# Mutating a nanobody against a nucleoside diphosphate kinase regulator

The target is the nucleoside diphosphate kinase regulator from Polyangia.

Target sequence: MSSPPIVVSVEDRDRLSRLIEQTATAIAESLEVELDRARVLPSHDVPPNVVVMNSDIEYEDTTTGQRRRVRLVYPSDANTTDGRISVLAPLGCALLGLQVGHEIDWRMPGGVRRLRVLGVTPPARKED

Starting nanobody: DVQLVESGGGLVHPGGSLRLSCAASGRTSSIYAMGWFRQAPGKDREFVAAIELLLGKTYYADSVQGRFTISRDNDKNSVYLQMNSLKPEDTAVYYCAADLFGGFAARPEDYDYWGRGTQVTVSS

Folding the sequences together gives this model.
């Protein structure tokens, strides 16, 4: 049984598609597969508990019990010393489109990491 | 499935320089970032520097900023640590590490594979 499609905004889908076209990595290919089957919504319709680009996420690595706070960003904005994680990192790719309370398993050499989303803070909205 | 081998350690006087190398083998296409950590006797393993292999973003501990430079050679699956202006407090075993998941560069628990280490000693 396959995982349900992730939810993404139209704006994020468009920008992520351009990023994928410019990137030749296995993670970019995985992200493309997820985007091709994603449920795409106007930005105002994406629920606030869904991980979107530039949101702040609290998650638990349930394999280790560690809790972390990160922001999901485009690669040029990445800085892992202050918790800004690239969407082209396996961690970032795994988080995109998850909802609070949901888990995902990420298969890696050397084992499986299991993540559970504990909280999402959406990016600041533009003023009218 | 990833093996890391460090080299280039040794004895050097204060103010001197060393260049460490770390060669990766195995499933190297799975590596997102590589880093250097160090451990002095009786102390915890300490972050030194890291580099993301795709875009080359680098990270440094405050204690080495401006003195150490991390670089990569993706064709050789290797990273290097150029250590200049060495001080006695830089004395430690230096470990290379590989991060396959894309966690925090400064956190040793986010690295999946580790080398055996190479000794660096800075002494008069």
């Amino acid at each position: 049984m396959s995982s349900p499609p992730i939810v993404v905004s139209v704006e994020d889908r468009d920008r992520l598609s351009r990023l994928i076209e410019q990137t030749a990595t296995a993670i970019a290919e995985s992200l493309e597969v997820e985007l091709d089957r994603a449920r795409v919504l106007p930005s105002h319709d994406v629920p606030p508990n869904v991980v979107v680009m530039n949101s702040d996420i609290e998650y638990e690595d349930t394999t280790t019990g560690q809790r972390r706070r990160v922001r999901l960003v485009y690669p040029s904005d990445a800085n892992t010393t202050d918790g800004r994680i690239s969407v082209l990192a396996p961690l970032g790719c795994a988080l995109l489109g998850l909802q609070v309370g949901h888990e995902i398993d990420w298969r890696m050499p050397g084992g499986v990491r299991r993540l559970r989303v504990l909280g999402v803070t959406p990016p600041a909205r533009k003023e009218d | 499935d990833v093996q890391l081998v460090e080299s280039g350690g040794g004895l050097v006087h204060p103010g001197g320089s060393l260049r460490l190398s770390c060669a990766a083998s195995g499933r190297t296409s799975s590596i997102y970032a590589m880093g250097w950590f160090r451990q002095a006797p009786g102390k915890d393993r300490e972050f030194v520097a890291a580099i993301e292999l795709l875009l080359g973003k680098t990270y440094y501990a405050d204690s080495v900023q401006g003195r150490f430079t991390i670089s990569r050679d993706n064709d050789k699956n290797s990273v290097y640590l150029q250590m200049n202006s060495l001080k006695p407090e830089d004395t430690a075993v230096y470990y290379c590490a590989a991060d396959l998941f894309g966690g925090f560069a400064a956190r040793p628990e986010d690295y999946d594979y580790w080398g055996r280490g190479t000794q660096v000693t800075v002494s008069s």

All structures and outcomes here are computed predictions about the binding interface, not measurements.

1. What does Tyr32Trp + Glu52Thr do to the starting nanobody? The mutant ranks far lower. In the parent, Tyr32 of CDR1 rests against target Ala89 and Pro90, while binder Glu52 grazes target Thr80. The mutant cannot be placed reliably on the target, so its contacts offer no explanation.

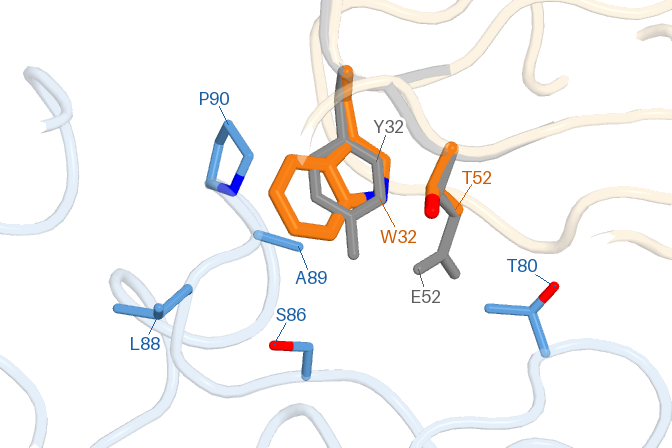
Tyr32Trp + Glu52Thr is overlaid on the parent's pose, with old side chains gray, new ones orange, and target residues, including Thr80, Ala89 and Pro90, blue. Only one of the repeated predictions is pictured each time, with dashes for its possible hydrogen bonds; only those that persist from model to model count as bonds in the text.

2. How does Tyr32Phe + Arg107Lys + Glu109Asp + Asp110Phe fare? By the model, it is much less likely to bind, and no dependable complex emerges. The parent's Glu109 and Asp110 both form salt bridges with target Arg68. Shortening one acid and removing the other may undermine that pairing.

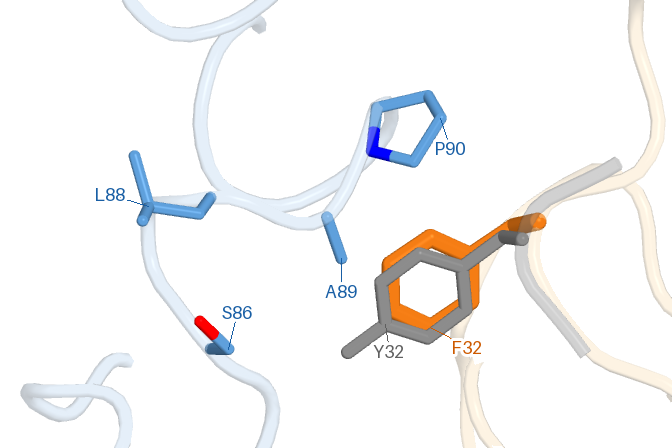
Tyr32Phe is shown with target Leu88, Ala89 and Pro90.

3. What follows from Arg27Gln + Leu53Phe + Leu54Ile + Phe104Asn? This mutant ranks higher and becomes the parent. Glancing contacts turn into packing, for binder Gln27 against target Pro109 and binder Ile54 against target Thr25 and Leu88. Binder position 53 still has no consistent partner. Position 104 leaves target Arg68, Val70 and Gly83 for Thr81, a polar neighbor that may suit asparagine. Binder Lys57 also gains hydrogen bonds to the backbone of target Pro75, Ser76 and Ala78. No single mutation can take the credit.

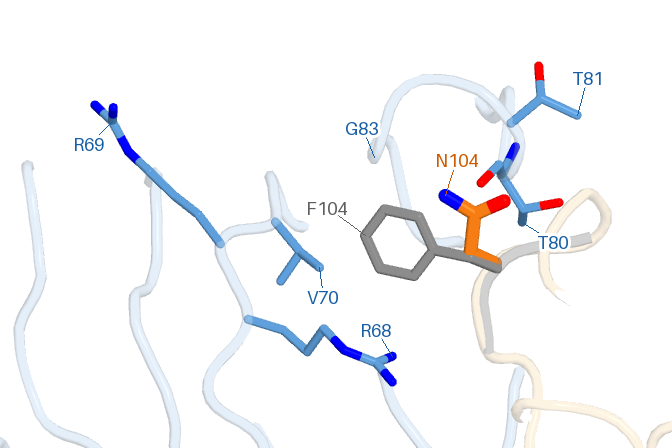
Phe104Asn appears with target Arg68, Val70, Thr81 and Gly83.

4. Where does Tyr59Ser + Asn104Tyr rank? Lower than the parent. Binder Tyr104 lies against target Thr80, Asp82 and Gly83, but binder Ser59 only brushes Thr80, whereas the original ring covered target Asn79 and Thr81. Binder Lys57 also loses its bond to target Pro75. These losses may outweigh the new packing.

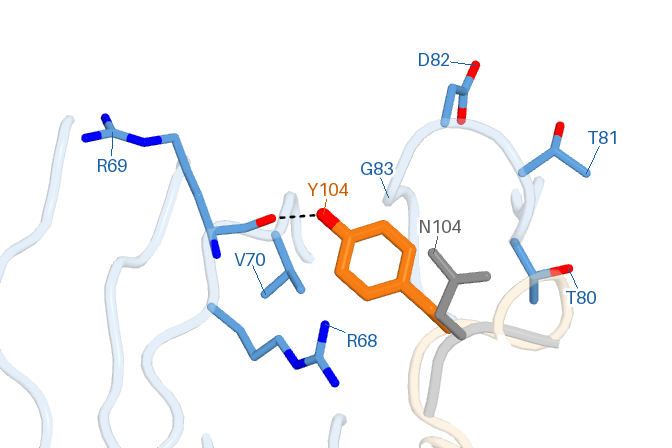
Asn104Tyr is drawn with target Thr80, Asp82 and Gly83.

5. What is the effect of Leu100Phe + Phe101Leu + Gly102Arg + Asp110Ile? It is predicted to weaken binding greatly, leaving no trustworthy pose. The parent's Phe101, in CDR3, nestles among target Pro90, Leu91, Trp106, Met108, Arg113 and Leu115. Leucine may underfill this largely hydrophobic pocket, and an arginine next door may crowd its edge.

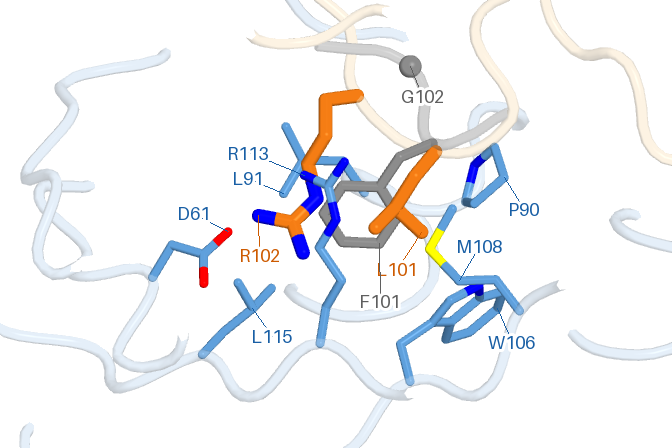
Phe101Leu + Gly102Arg is overlaid on the parent's pose near target Leu91, Trp106 and Met108.

6. How does Ile54Leu + Phe101Ile + Arg107Glu + Asp110Tyr compare with the parent? It ranks lower. Binder Glu107 turns a like-charge encounter with target Arg68 into a salt bridge, but binder Tyr110 trades its own bridge for packing there and a hydrogen bond to target Tyr59. Binder Leu54 swaps target Thr25 for Pro75. Binder Ile101 keeps the backbone hydrogen bond with target Leu91 yet packs against only Trp106 and Met108, and binder Asp112 loses its bridge to target Arg113. The emptier pocket plausibly contributes.

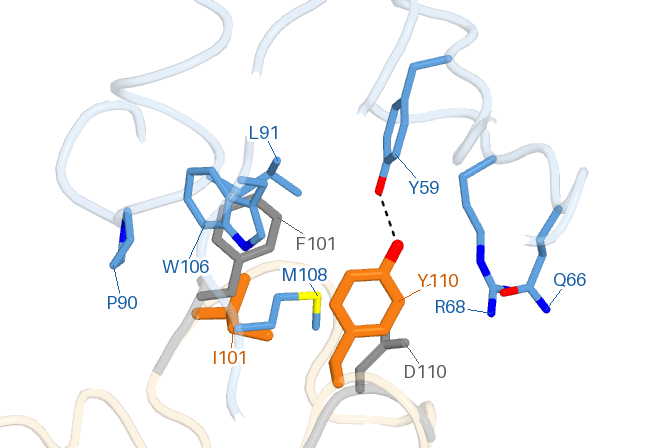
Phe101Ile + Asp110Tyr is shown with target Tyr59, Arg68, Trp106 and Met108.

7. What happens with Gly103Ala + Tyr113Phe? Binding is predicted to strengthen, and both mutations are carried forward. Binder Ala103 adds light touches with target Tyr59, Arg68 and Ile85, while binder Phe113 settles against target Pro109, which tyrosine only skimmed. Binder Tyr59 and Ala105 gain packing against target Thr80, and binder Leu100 against target Met108, suggesting a snugger fit overall.

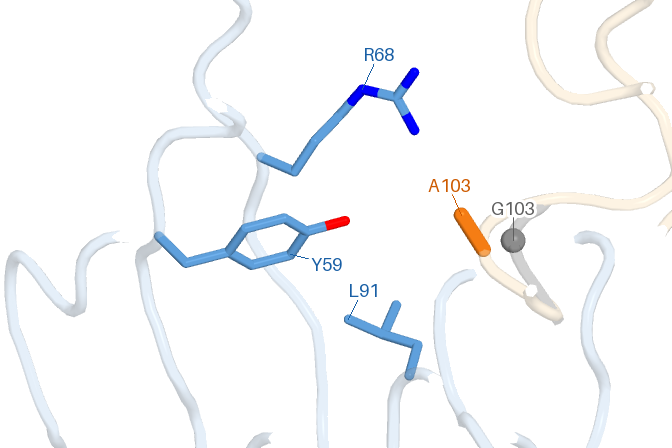
Gly103Ala appears with target Tyr59, Arg68 and Leu91.

8. What comes of Leu55Glu + Phe101Met? The mutant ranks far below its parent. Binder Leu55 lay against target Pro75 and Ser76, whereas charged glutamate hardly reaches the proline. Binder Met101 retains much of the pocket but misses target Arg113 and Leu115. Either loss of packing could matter.

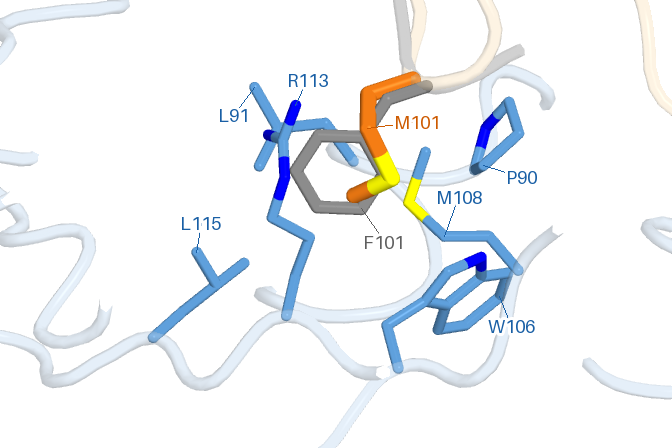
Phe101Met is drawn with target Trp106, Met108, Arg113 and Leu115.

9. How does the model judge Leu100Val + Gly102Lys? As far less likely to bind, with no convincing placement. The parent's Leu100 leans on target Met108 and Pro109, and its Gly102 backbone hydrogen-bonds to target Thr80. So close an approach may leave no room for lysine.

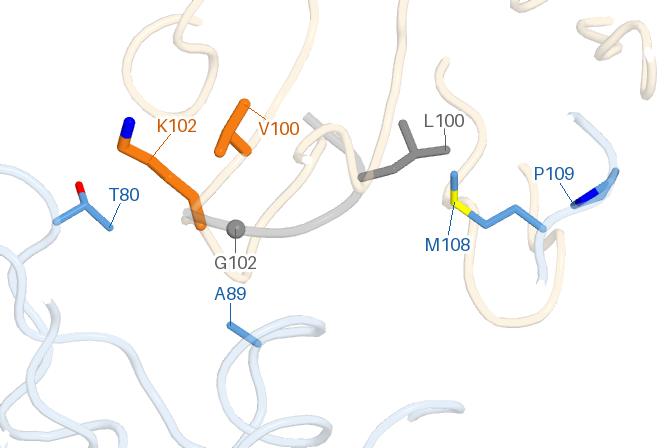
Leu100Val + Gly102Lys is shown with target Thr80, Ala89, Met108 and Pro109.

10. And Tyr32Phe + Tyr59Trp + Gly102Ala + Asp110Ser? It ranks much lower, and its pose is uncertain. Serine cannot reproduce the salt bridge to target Arg68, and tryptophan may fit target Asn79, Thr80 and Thr81 less well than tyrosine. Even alanine could crowd binder position 102, though these effects cannot be separated.

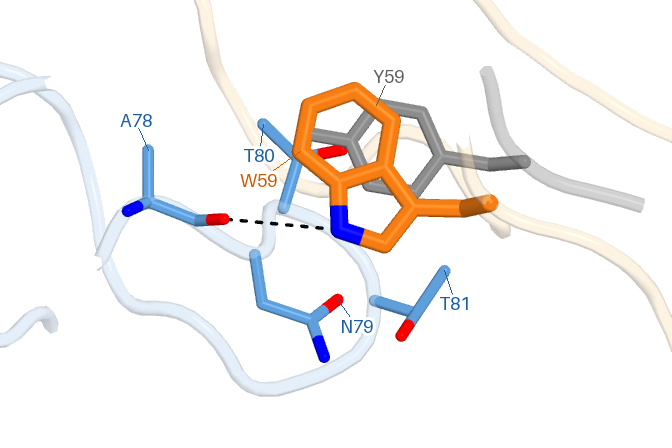
Tyr59Trp appears with target Asn79, Thr80 and Thr81.

11. What does Ser30Arg + Arg107Gln do? Predicted binding weakens sharply. Binder Ser30 sat against target Pro109, whereas the long, positive Arg30 merely grazes the target's own Arg107. Binder Gln107 removes a like charge near target Arg68 but finds no stable partner. Packing by binder Gln27, Tyr59 and Leu100 also diminishes, perhaps outweighing any electrostatic relief.

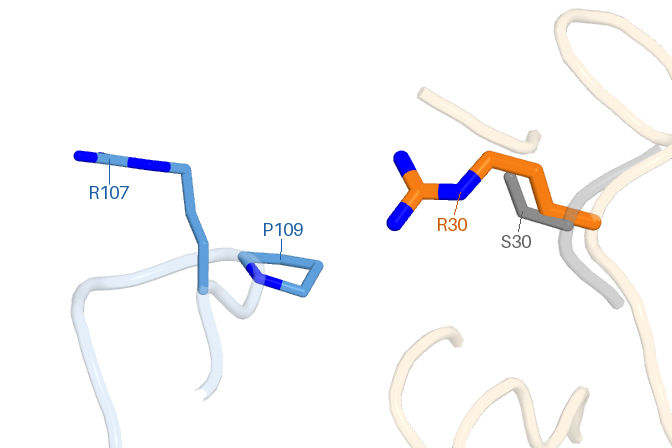
Ser30Arg is drawn with target Arg107 and Pro109.

12. Where does Phe101His + Asn104Thr + Arg107Glu + Asp112Val land? Far lower in rank, without a credible docked arrangement. Histidine is more polar than the phenylalanine that occupied the hydrophobic pocket, and valine cannot keep the salt bridge to target Arg113. Both are plausible costs.

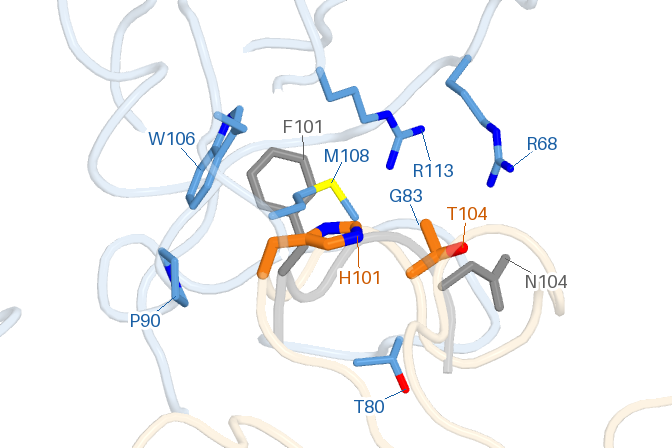
Phe101His + Asn104Thr is shown with target Thr80, Pro90, Trp106 and Met108.

13. How does Tyr59Phe + Glu109Asp turn out? The model makes it much less likely to bind. Without the hydroxyl, binder Phe59 still meets target Asn79 and Thr81 but no longer packs against Thr80. Either acid at binder position 109 only skims target Gln66 and Arg68. These modest changes do not explain so large a drop.

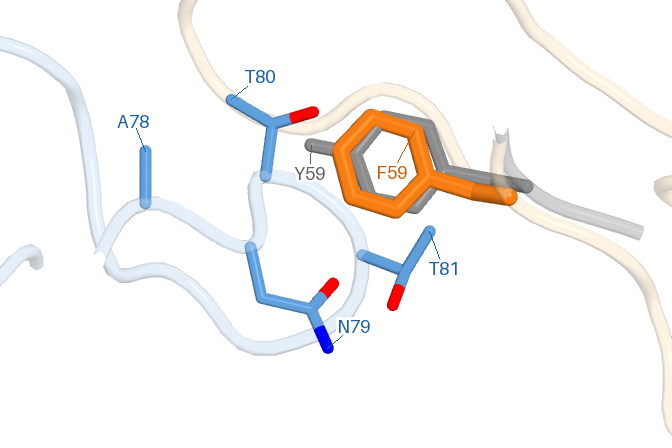
Tyr59Phe appears with target Asn79, Thr80 and Thr81.

14. What results from Leu100Ala + Phe101Leu? A much lower rank. Binder Ala100 gives up close packing against target Met108 and Pro109. Binder Leu101 preserves the backbone bond to target Leu91 but packs against Trp106 alone. Shrinking both side chains probably buries less nonpolar surface.

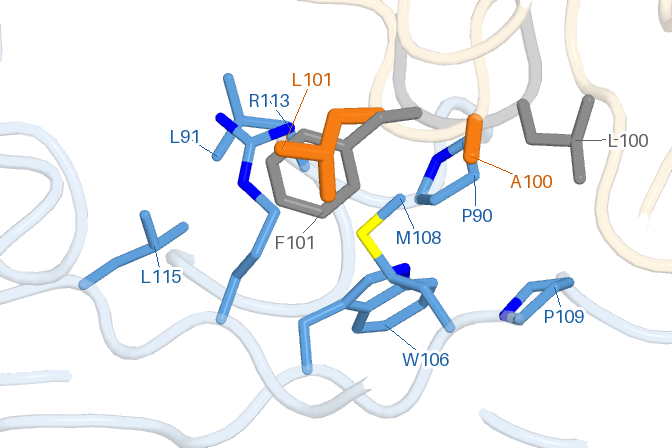
Leu100Ala + Phe101Leu is drawn with target Leu91, Trp106, Met108 and Pro109.

15. What about Phe101Leu + Arg107Ile? This pair is predicted to weaken binding substantially. Binder Leu101 reaches target Trp106, Met108 and Arg113 but loses the ring's packing against Pro90, Leu91 and Leu115. Binder Ile107 scarcely meets target Arg68, and removing the like charge apparently fails to compensate.

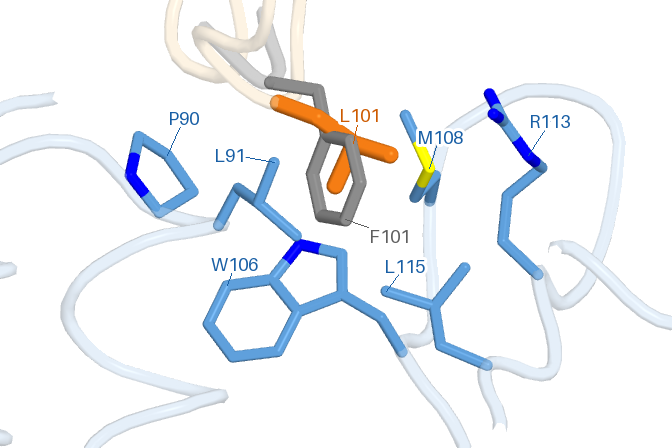
Phe101Leu is shown with target Pro90, Leu91, Trp106 and Leu115.

16. How does Tyr32Met + Ala103Glu perform? It ranks far lower, and the model settles on no reliable complex. Methionine removes the ring that met target Ala89 and Pro90. Glutamate may force a charge toward hydrophobic target Ile85 and Leu91, despite Arg68 being nearby.

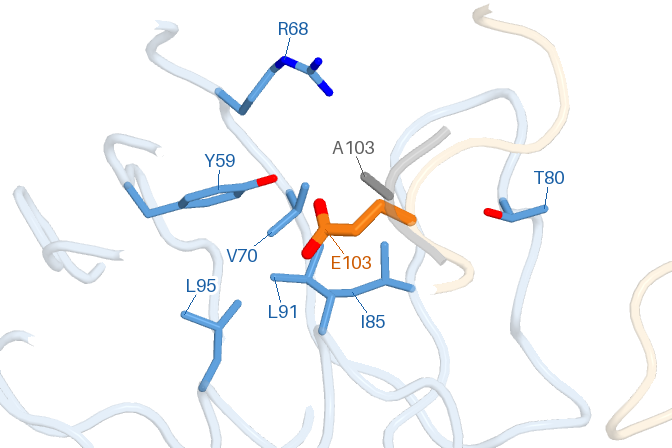
Ala103Glu is overlaid on the parent's pose near target Tyr59, Arg68, Ile85 and Leu91.

17. What does Ser30Thr + Ala105Val bring? The mutant is more likely to bind, by the model, and replaces the parent. Binder Thr30 stays against target Pro109. Binder Val105 still hydrogen-bonds through its backbone to target Thr80, though alanine's packing there is gone. Binder Asn104 gains a bond to that threonine's backbone, while binder Lys57 loses its bonds to target Pro75, Ser76 and Ala78. This mixed exchange does not clearly explain the gain.

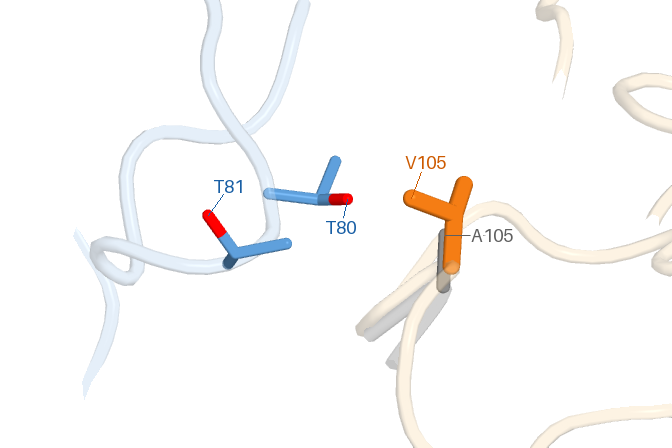
Ala105Val appears with target Thr80 and Thr81.

Mutant 17 is the best design overall, ranking far higher than the start, with a confidently predicted interface. It carries Arg27Gln + Ser30Thr + Leu53Phe + Leu54Ile + Gly103Ala + Phe104Asn + Ala105Val + Tyr113Phe.

Final nanobody: DVQLVESGGGLVHPGGSLRLSCAASGQTSTIYAMGWFRQAPGKDREFVAAIEFILGKTYYADSVQGRFTISRDNDKNSVYLQMNSLKPEDTAVYYCAADLFGANVARPEDYDFWGRGTQVTVSS

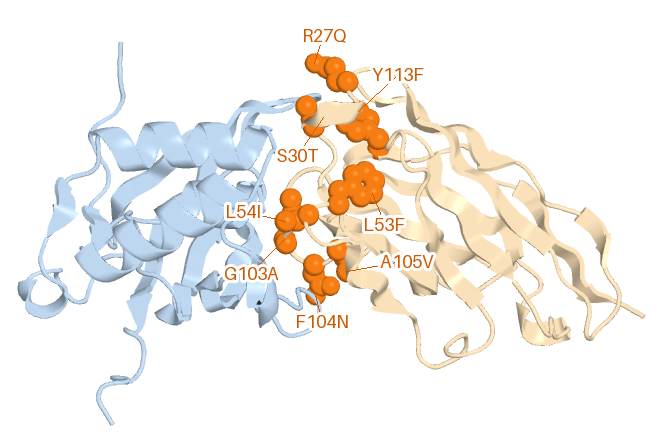
The final complex shows the target in pale blue, the binder in pale orange, and side chains that differ from the start as orange spheres.

Because every mutant combines mutations, preferences at individual positions remain inferences. The predictions favor a binder anchored by Phe101, its ring filling the pocket around target Leu91, Trp106 and Met108 and its backbone bonding to Leu91. Nearby, binder Gln27, Thr30, Leu100 and Phe113 supply uncharged packing around target Pro109. Tyrosines are favored at binder position 32, against target Ala89 and Pro90, and position 59, against target Asn79 and Thr81. The binder's aliphatic Ile54 and Leu55 cover target Leu88 and Pro75, respectively.

The predictions also favor compact residues at binder positions 102 to 105, with Asn104 and the Val105 backbone bonding to target Thr80, and acids at binder positions 110 and 112 to pair with target Arg68 and Arg113. They argue against replacing binder Phe101, Gly102, Tyr32 or Tyr59, removing those acids, or introducing charges at binder positions 30, 55 and 103. Even relieving the like charge between binder Arg107 and target Arg68 brings no net predicted gain when packing or salt bridges are lost alongside it.